# Side-chain substitutions in a minibinder against an anti-anti-sigma factor

The target was an anti-anti-sigma regulatory factor, or antagonist of anti-sigma factor, from Gammaproteobacteria. Its site consisted of largely hydrophobic helical surfaces and adjoining loops, bordered by polar and charged side chains.

Target sequence: MSVETKSSTDGSVTISIRGQFDFGVVNQFRKAYEAHPQARSFCVDMRQTVRIDSSALGMLLNMRLYLGGNRAKIRIINCSNEIRKIFEIAKFEKSFIIESDADVL

Starting minibinder, 80 residues: MTFEEKLESVLGRAKARFGLPGSEVDNLRRAFRAFYRAIRSDESSADEIDGALLPIIAELSKLPEPAFEFVDGYFFEILE

Co-folded model of the target and the binder:
Amino acid sequence: MSVETKSSTDGSVTISIRGQFDFGVVNQFRKAYEAHPQARSFCVDMRQTVRIDSSALGMLLNMRLYLGGNRAKIRIINCSNEIRKIFEIAKFEKSFIIESDADVL
Amino acid sequence: MTFEEKLESVLGRAKARFGLPGSEVDNLRRAFRAFYRAIRSDESSADEIDGALLPIIAELSKLPEPAFEFVDGYFFEILE
């Protein structure tokens, strides 16, 4: 599992999580958003995320708190259906912008 | 099954299987109930819901790894 970051010219930073998103990456994840104090927004890309657990929810909440709470602009993208259901249970749509990977019917 | 039935089943099994102290089980129970109440209320703010979730994670992190894996494996099912 790994955490990678990519800065864009529009001032956004994308944090990509590969494999399991759990306490095993807590330091990598924290450093990823702390290293970009001038970012205008963040995007957490879960295309390669296989599984999350309750610690992942906590790490996302800590990120939001660090970035200013309700002023933070954090998008979560490319969630699998299983991970999207987890975010729905936790009501994460109230705190994050969650984009479906299955928007076409 | 109701939320209370699922919660008591999982915590009771965890206590018996891993020998958890009653106080740790009580702390987990209170944390789960507070979070469930927050996500079921139409009046809860995002901050209230988020603030109720973090105590569950804190209490889970205190458990021995096998107990953590057991309870966390049911985490989302309990809340459904």

The binder's third helix lay against target Ser54, Leu57, Leu61 and Phe92 and extended to Arg64, Lys94 and Ser95. Its fourth helix met target Ser54, Leu57 and Ile86, and its second met target Ala90 and Lys91.

All structures and binding effects here were predicted by computation, and none was measured. Each mutant was made from, and compared with, the best design at that point, called the template.

## 1. Arginine in place of Ser61

The predicted binding call for arginine in place of Ser61 was a large gain. The serine, on the binder's third helix, had no steady partner, whereas arginine reached Phe23 in a target loop. Its long chain and flat, charged guanidinium group plausibly suited the aromatic ring. This mutant became the template.

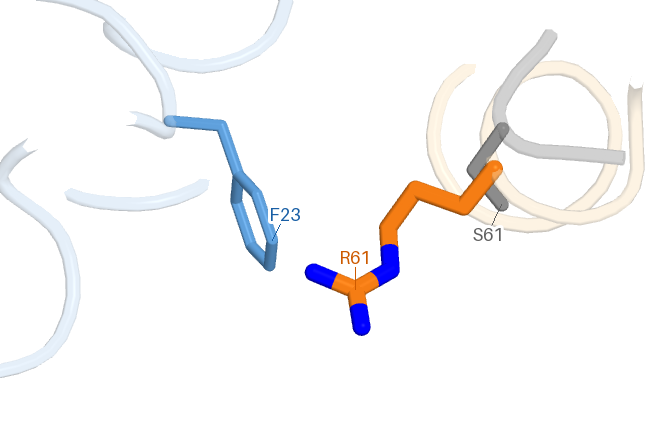
Binder Ser61 (old side chain, gray) and arginine (new, orange) are shown with target Phe23 (blue). Dashes in these pictures mark polar contacts in a single prediction; the discussion ignores those that don't recur across predictions.

## 2. Glutamine in place of Asp50

With glutamine in place of Asp50, the binder was expected to bind about equally well. The third-helix aspartate had touched target Leu61, formed a salt bridge with Arg64 and hydrogen-bonded to Ser95. Glutamine lay against target Leu61 and Leu65 and hydrogen-bonded to Arg64 and the Leu61 backbone, while binder Ala46 picked up target Ser95. The exchanges apparently balanced, and the template was kept.

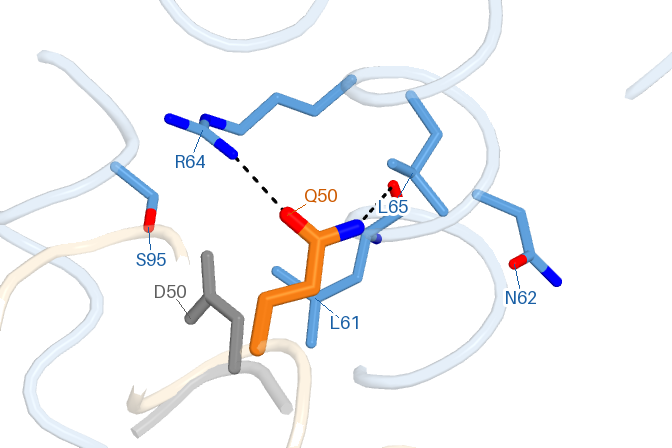
Glutamine in place of binder Asp50, with target Leu61, Arg64, Leu65 and Ser95.

## 3. Leucine in place of Ile49

In terms of predicted binding, leucine in place of Ile49 was neither a gain nor a loss. Both isomers rested against target Lys91 and Lys94, and binder Ala46 again gained target Ser95. The flexible lysine stems probably accommodated either branching pattern. Isoleucine stayed.

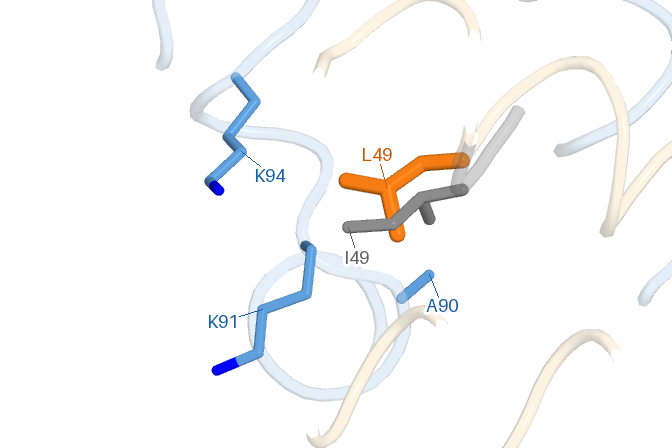
Leucine in place of binder Ile49, with target Ala90, Lys91 and Lys94.

## 4. Glutamine in place of Ala46

For glutamine in place of Ala46, the prediction was reduced binding. Glutamine kept alanine's contact with target Lys94 and added packing and a hydrogen bond to Ser95, but binder Phe35 lost target Ala90. A larger residue early in the third helix may have shifted the binder enough to outweigh the new bond. Alanine was retained.

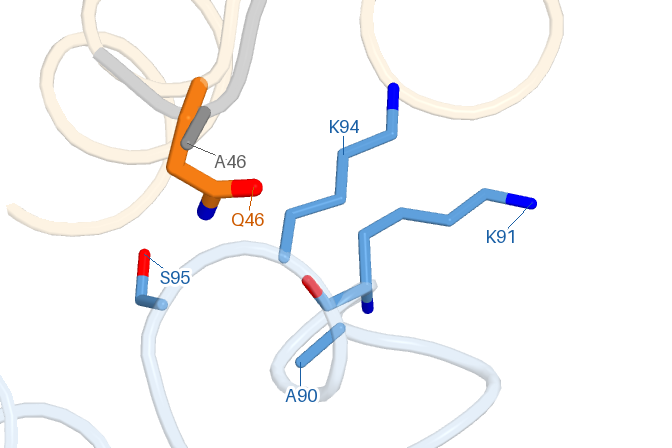
Glutamine in place of binder Ala46, with target Ala90, Lys94 and Ser95.

## 5. Glutamate in place of Phe76

With glutamate in place of Phe76, modelled binding was essentially unaltered. The fourth-helix ring had covered target Asp53, Leu57 and Ile86; glutamate instead met target Ile89 and formed a salt bridge with Lys85. Binder Phe68 and Asp72 gained contact with target Asp53, and binder Phe75 with target Leu57, perhaps compensating for the missing ring. The template kept phenylalanine.

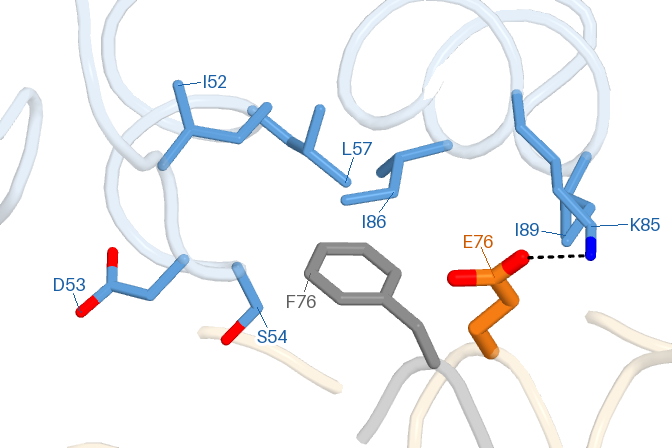
Glutamate in place of binder Phe76, with target Asp53, Leu57, Lys85, Ile86 and Ile89.

## 6. Methionine in place of Arg61

The computed call for methionine in place of Arg61 was a large loss of binding. Methionine still touched target Phe23, so simply reaching the ring appeared insufficient. Arginine's charge or planar tip may have supplied something a thioether could not. Arginine stayed.

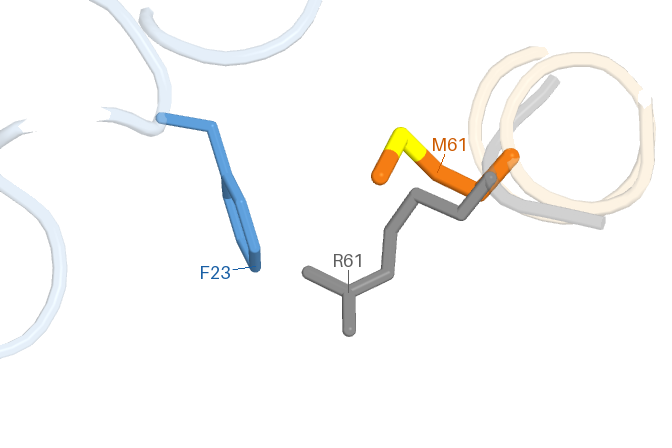
Methionine in place of binder Arg61, with target Phe23.

## 7. Tyrosine in place of Ala46

With tyrosine in place of Ala46, the binder was predicted to bind far worse, and the substitution was dropped. Either residue touched target Lys94, so the contacts alone did not explain the loss. Taken with the glutamine mutant, it suggested limited room, with a penalty that grew with bulk.

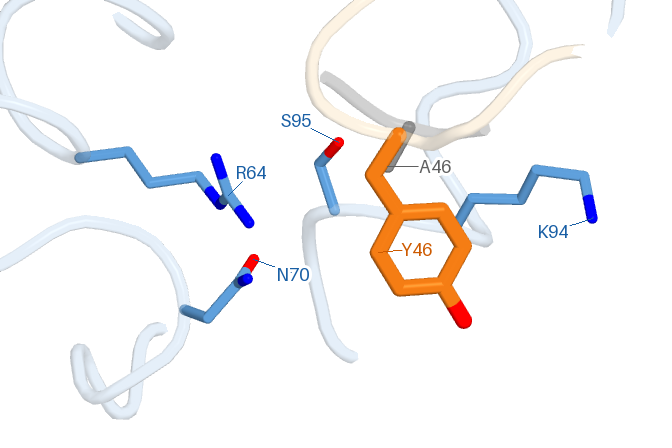
Tyrosine in place of binder Ala46, with target Arg64, Asn70, Lys94 and Ser95.

## 8. Tryptophan in place of Arg61

In modelled binding, tryptophan in place of Arg61 was a long step backward from the template. The indole preserved contact with target Phe23, yet pairing aromatic rings did not replace what arginine offered. Like methionine, tryptophan is uncharged, which strengthened the inference that the guanidinium mattered. The template was unchanged.

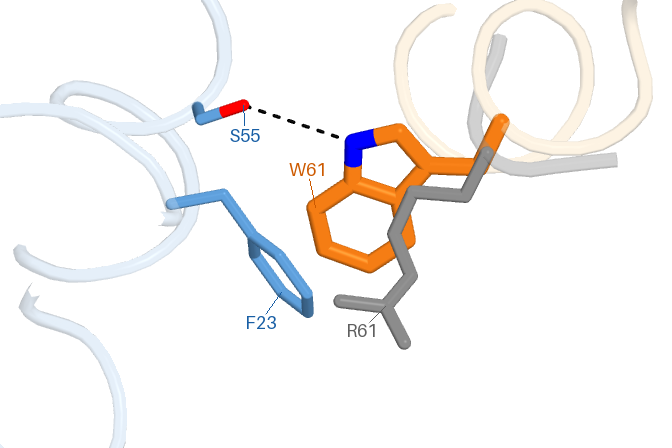
Tryptophan in place of binder Arg61, with target Phe23 and Ser55.

## 9. Threonine in place of Asp72

For threonine in place of Asp72, the prediction was sharply reduced binding. Despite lying near the like charge of target Asp53, this fourth-helix aspartate had hydrogen-bonded to the side chain and backbone of target Ser54. The mutant could not be placed reliably, leaving its contacts unknown. Losing the carboxylate may have removed an anchor, and aspartate was kept.

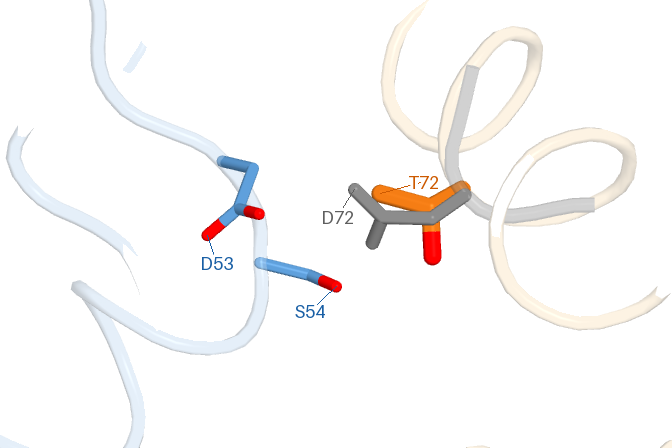
Threonine in place of binder Asp72, with target Asp53 and Ser54.

## 10. Phenylalanine in place of Leu53

With phenylalanine in place of Leu53, computed binding was reduced. From the middle of the third helix, leucine had nestled among target Leu57, Leu61 and Phe92. Phenylalanine retained the target leucines but lost Phe92, suggesting that a rigid ring fitted this hydrophobic patch less well. It was not carried forward.

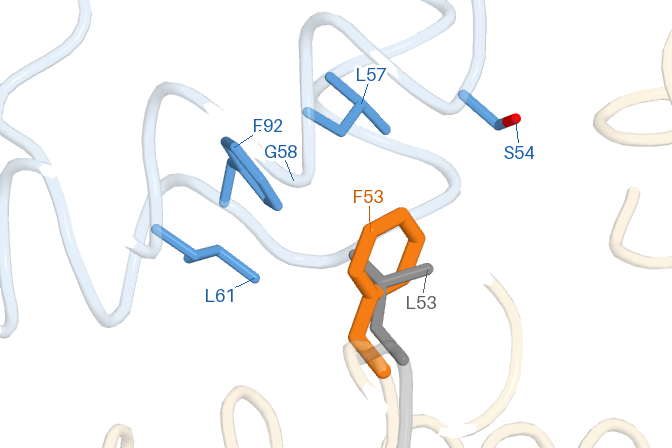
Phenylalanine in place of binder Leu53, with target Leu57, Leu61 and Phe92.

## 11. Asparagine in place of Asp50

The predicted binding call for asparagine in place of Asp50 was a gain. Asparagine preserved the contact with target Leu61 and the hydrogen bond to Ser95 but gave up the Arg64 salt bridge; binder Leu79 also reached target Ile89. A neutral amide may have been cheaper to bury beside leucine. Glutamine, also neutral but longer, had lacked the serine bond and brought no gain. This mutant became the template, carrying Arg61 and Asn50.

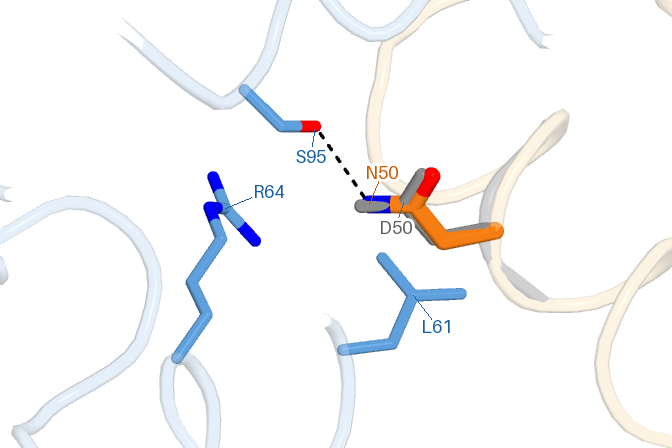
Asparagine in place of binder Asp50, with target Leu61, Arg64 and Ser95.

## 12. Valine in place of Leu53

With valine in place of Leu53, the binder was expected to bind far worse. Valine held target Leu61 but lost Leu57 and Phe92. Binder Asp72 also lost its bond to the target Ser54 backbone, binder Phe75 met target Leu57, and binder Glu80 replaced Leu79 against target Ile89. Short, beta-branched and less favorable in helices, valine may have disturbed the wider fit. Leucine stayed.

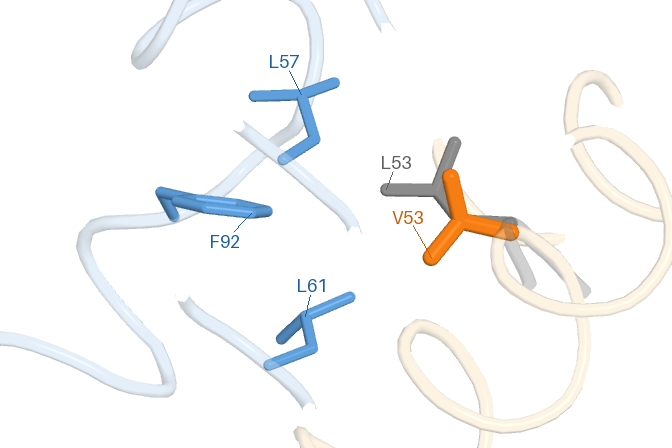
Valine in place of binder Leu53, with target Leu57, Leu61 and Phe92.

## 13. Threonine in place of Asp72, alongside Asn50

In predicted binding, threonine in place of Asp72 was a major step backward from this template too. Aspartate had still bonded to the backbone and hydroxyl of target Ser54, and the mutant again gave no trustworthy arrangement. The repetition supported an anchoring role for aspartate, which was retained.

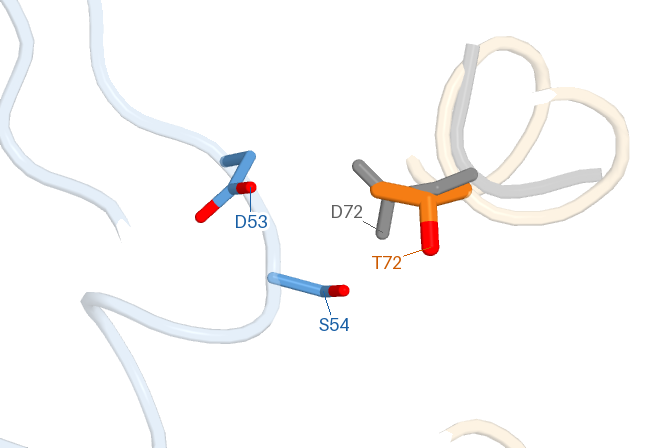
Threonine in place of binder Asp72, beside target Asp53 and Ser54.

## 14. Leucine in place of Ile56

For leucine in place of Ile56, the prediction was enhanced binding. Neither residue made a lasting target contact. Elsewhere, binder Asp47 lost its salt bridge with target Arg64, binder Asp72 its bond to the target Ser54 backbone, and binder Leu79 its contact with target Ile89. These losses did not explain the gain; leucine may have stabilized the third helix or its packing within the binder. Leu56 joined Arg61 and Asn50 in the template.

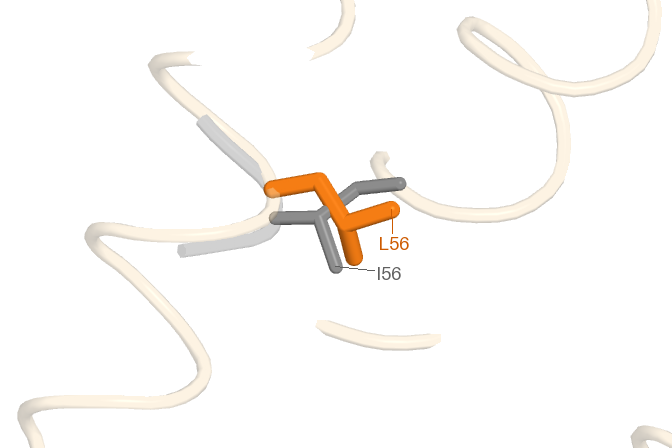
Leucine in place of binder Ile56, with no target residue close enough to be drawn.

## 15. Asparagine in place of Leu53

With asparagine in place of Leu53, modelled binding was about the same. In this template leucine touched target Leu57 and Leu61 but no longer Phe92, and asparagine kept only Leu61. Valine had fared far worse with that same contact, so side-chain shape or the changed template may have mattered more than hydrophobicity alone. Leucine was kept.

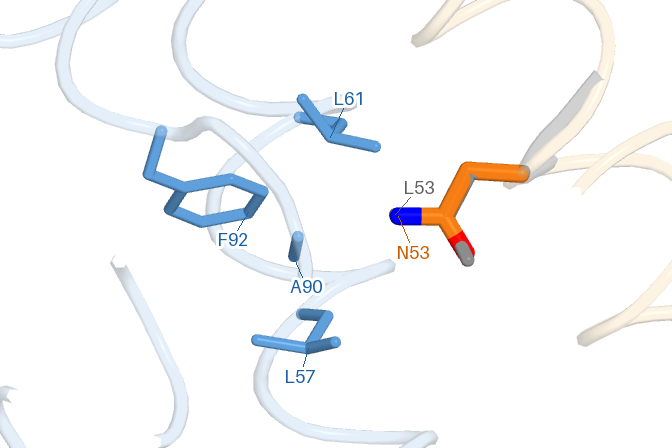
Asparagine in place of binder Leu53, with target Leu57, Leu61 and Phe92.

## 16. Serine in place of Arg61

The computed binding call for serine in place of Arg61, restoring the starting residue, was a loss. This time serine did touch target Phe23, as methionine and tryptophan had. All fell short of arginine, again pointing to its chemistry over mere contact. Arginine remained.

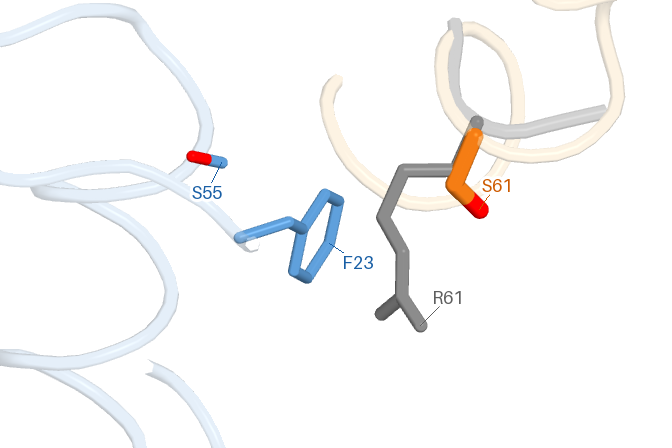
Serine in place of binder Arg61, with target Phe23 and Ser55.

## 17. Tyrosine in place of Phe75

With tyrosine in place of Phe75, the binder was predicted to bind worse. The ring moved from target Ser54 to Leu57, while binder Phe76 left target Asp53, Leu57 and Ile86 for Lys85 and Ile89. Binder Asp72 regained its bond to the target Ser54 backbone, but the added hydroxyl seemed to have forced a poorer arrangement of the fourth-helix rings. Phenylalanine stayed.

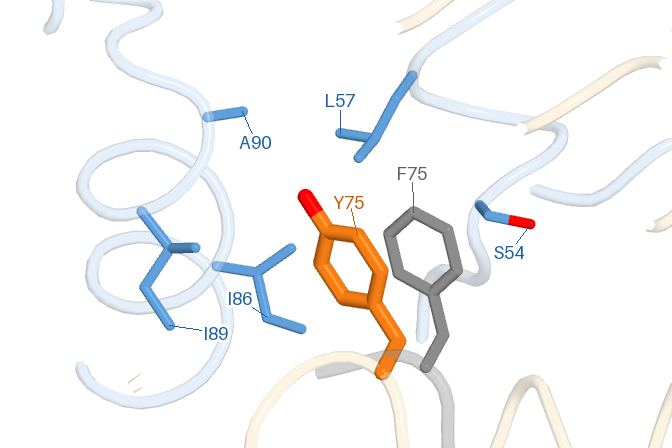
Tyrosine in place of binder Phe75, with target Ser54, Leu57, Ile86 and Ile89.

## 18. Aspartate in place of Ser9

In terms of computed binding, aspartate in place of Ser9 was neither a gain nor a loss. Neither side chain engaged the target from this first-helix position, so the added charge presumably had little to act on. The template kept serine.

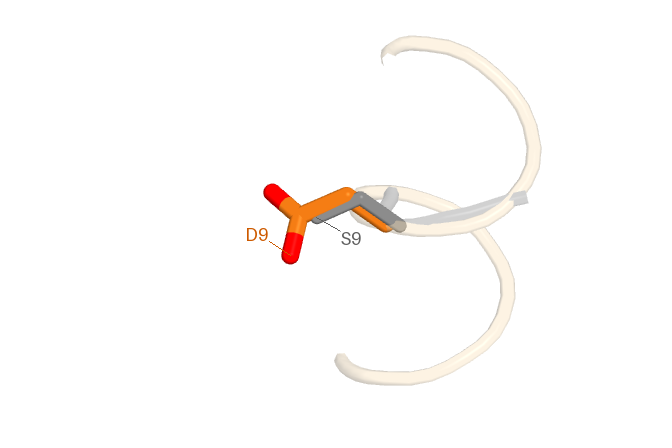
Aspartate in place of binder Ser9, with no target residue close enough to be drawn.

## 19. Alanine in place of Glu80

For alanine in place of Glu80, the prediction was no appreciable effect on binding. The binder's terminal glutamate only grazed target Ile89, as did alanine, suggesting that its length and charge contributed little. Glutamate was retained.

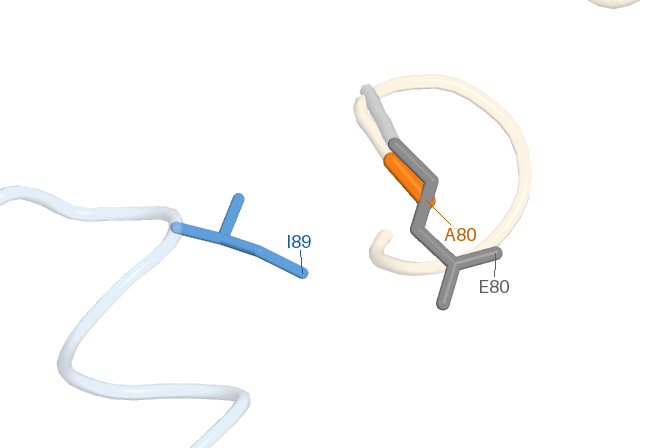
Alanine in place of binder Glu80, with target Ile89.

## The resulting design and the target's preferences

The best design overall was mutant 14, carrying Asn50, Leu56 and Arg61. It was predicted to bind far better than the start, and its interface was modelled with confidence.

Final sequence: MTFEEKLESVLGRAKARFGLPGSEVDNLRRAFRAFYRAIRSDESSADEINGALLPLIAELRKLPEPAFEFVDGYFFEILE

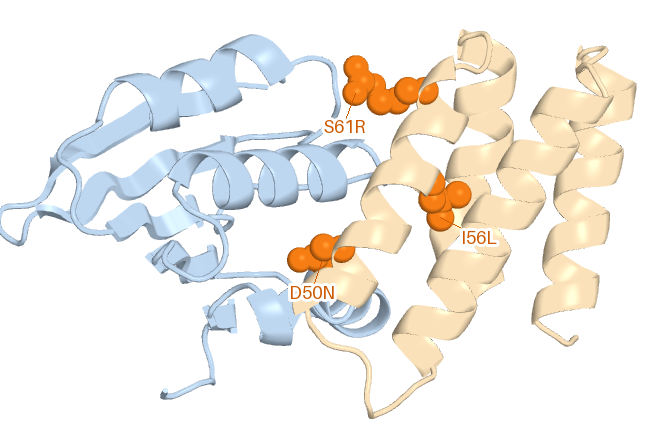
The whole final complex, with the target pale blue, the binder pale orange and side chains that differ from the start as orange spheres.

The predictions favored a third helix that laid Leu53, Leu54 and Ile57 across target Leu57 and Leu61, with particular polar residues on either side. Arginine at binder position 61, against target Phe23, outranked small, aliphatic and aromatic alternatives. At binder position 50, a short neutral amide bonded to target Ser95 did best. Near target Lys94, the models preferred a small residue at binder position 46 and accepted isoleucine or leucine at 49. Leucine was favored at 56 without steady target contact.

On the fourth helix, the predictions favored Asp72 and Phe75 against target Ser54, while Phe76 proved replaceable by glutamate. Binder Phe35, Ile39 and Ser44 completed the interface but, like Leu54 and Ile57, were never varied.

The substitutions to avoid, by these predictions, were bulk at binder position 46, valine or phenylalanine at 53 (although asparagine was tolerated in the final template), loss of arginine at 61, threonine at 72 and tyrosine at 75. Side-chain size and chemistry appeared to be better guides than the mere presence of an extra hydrogen bond or salt bridge.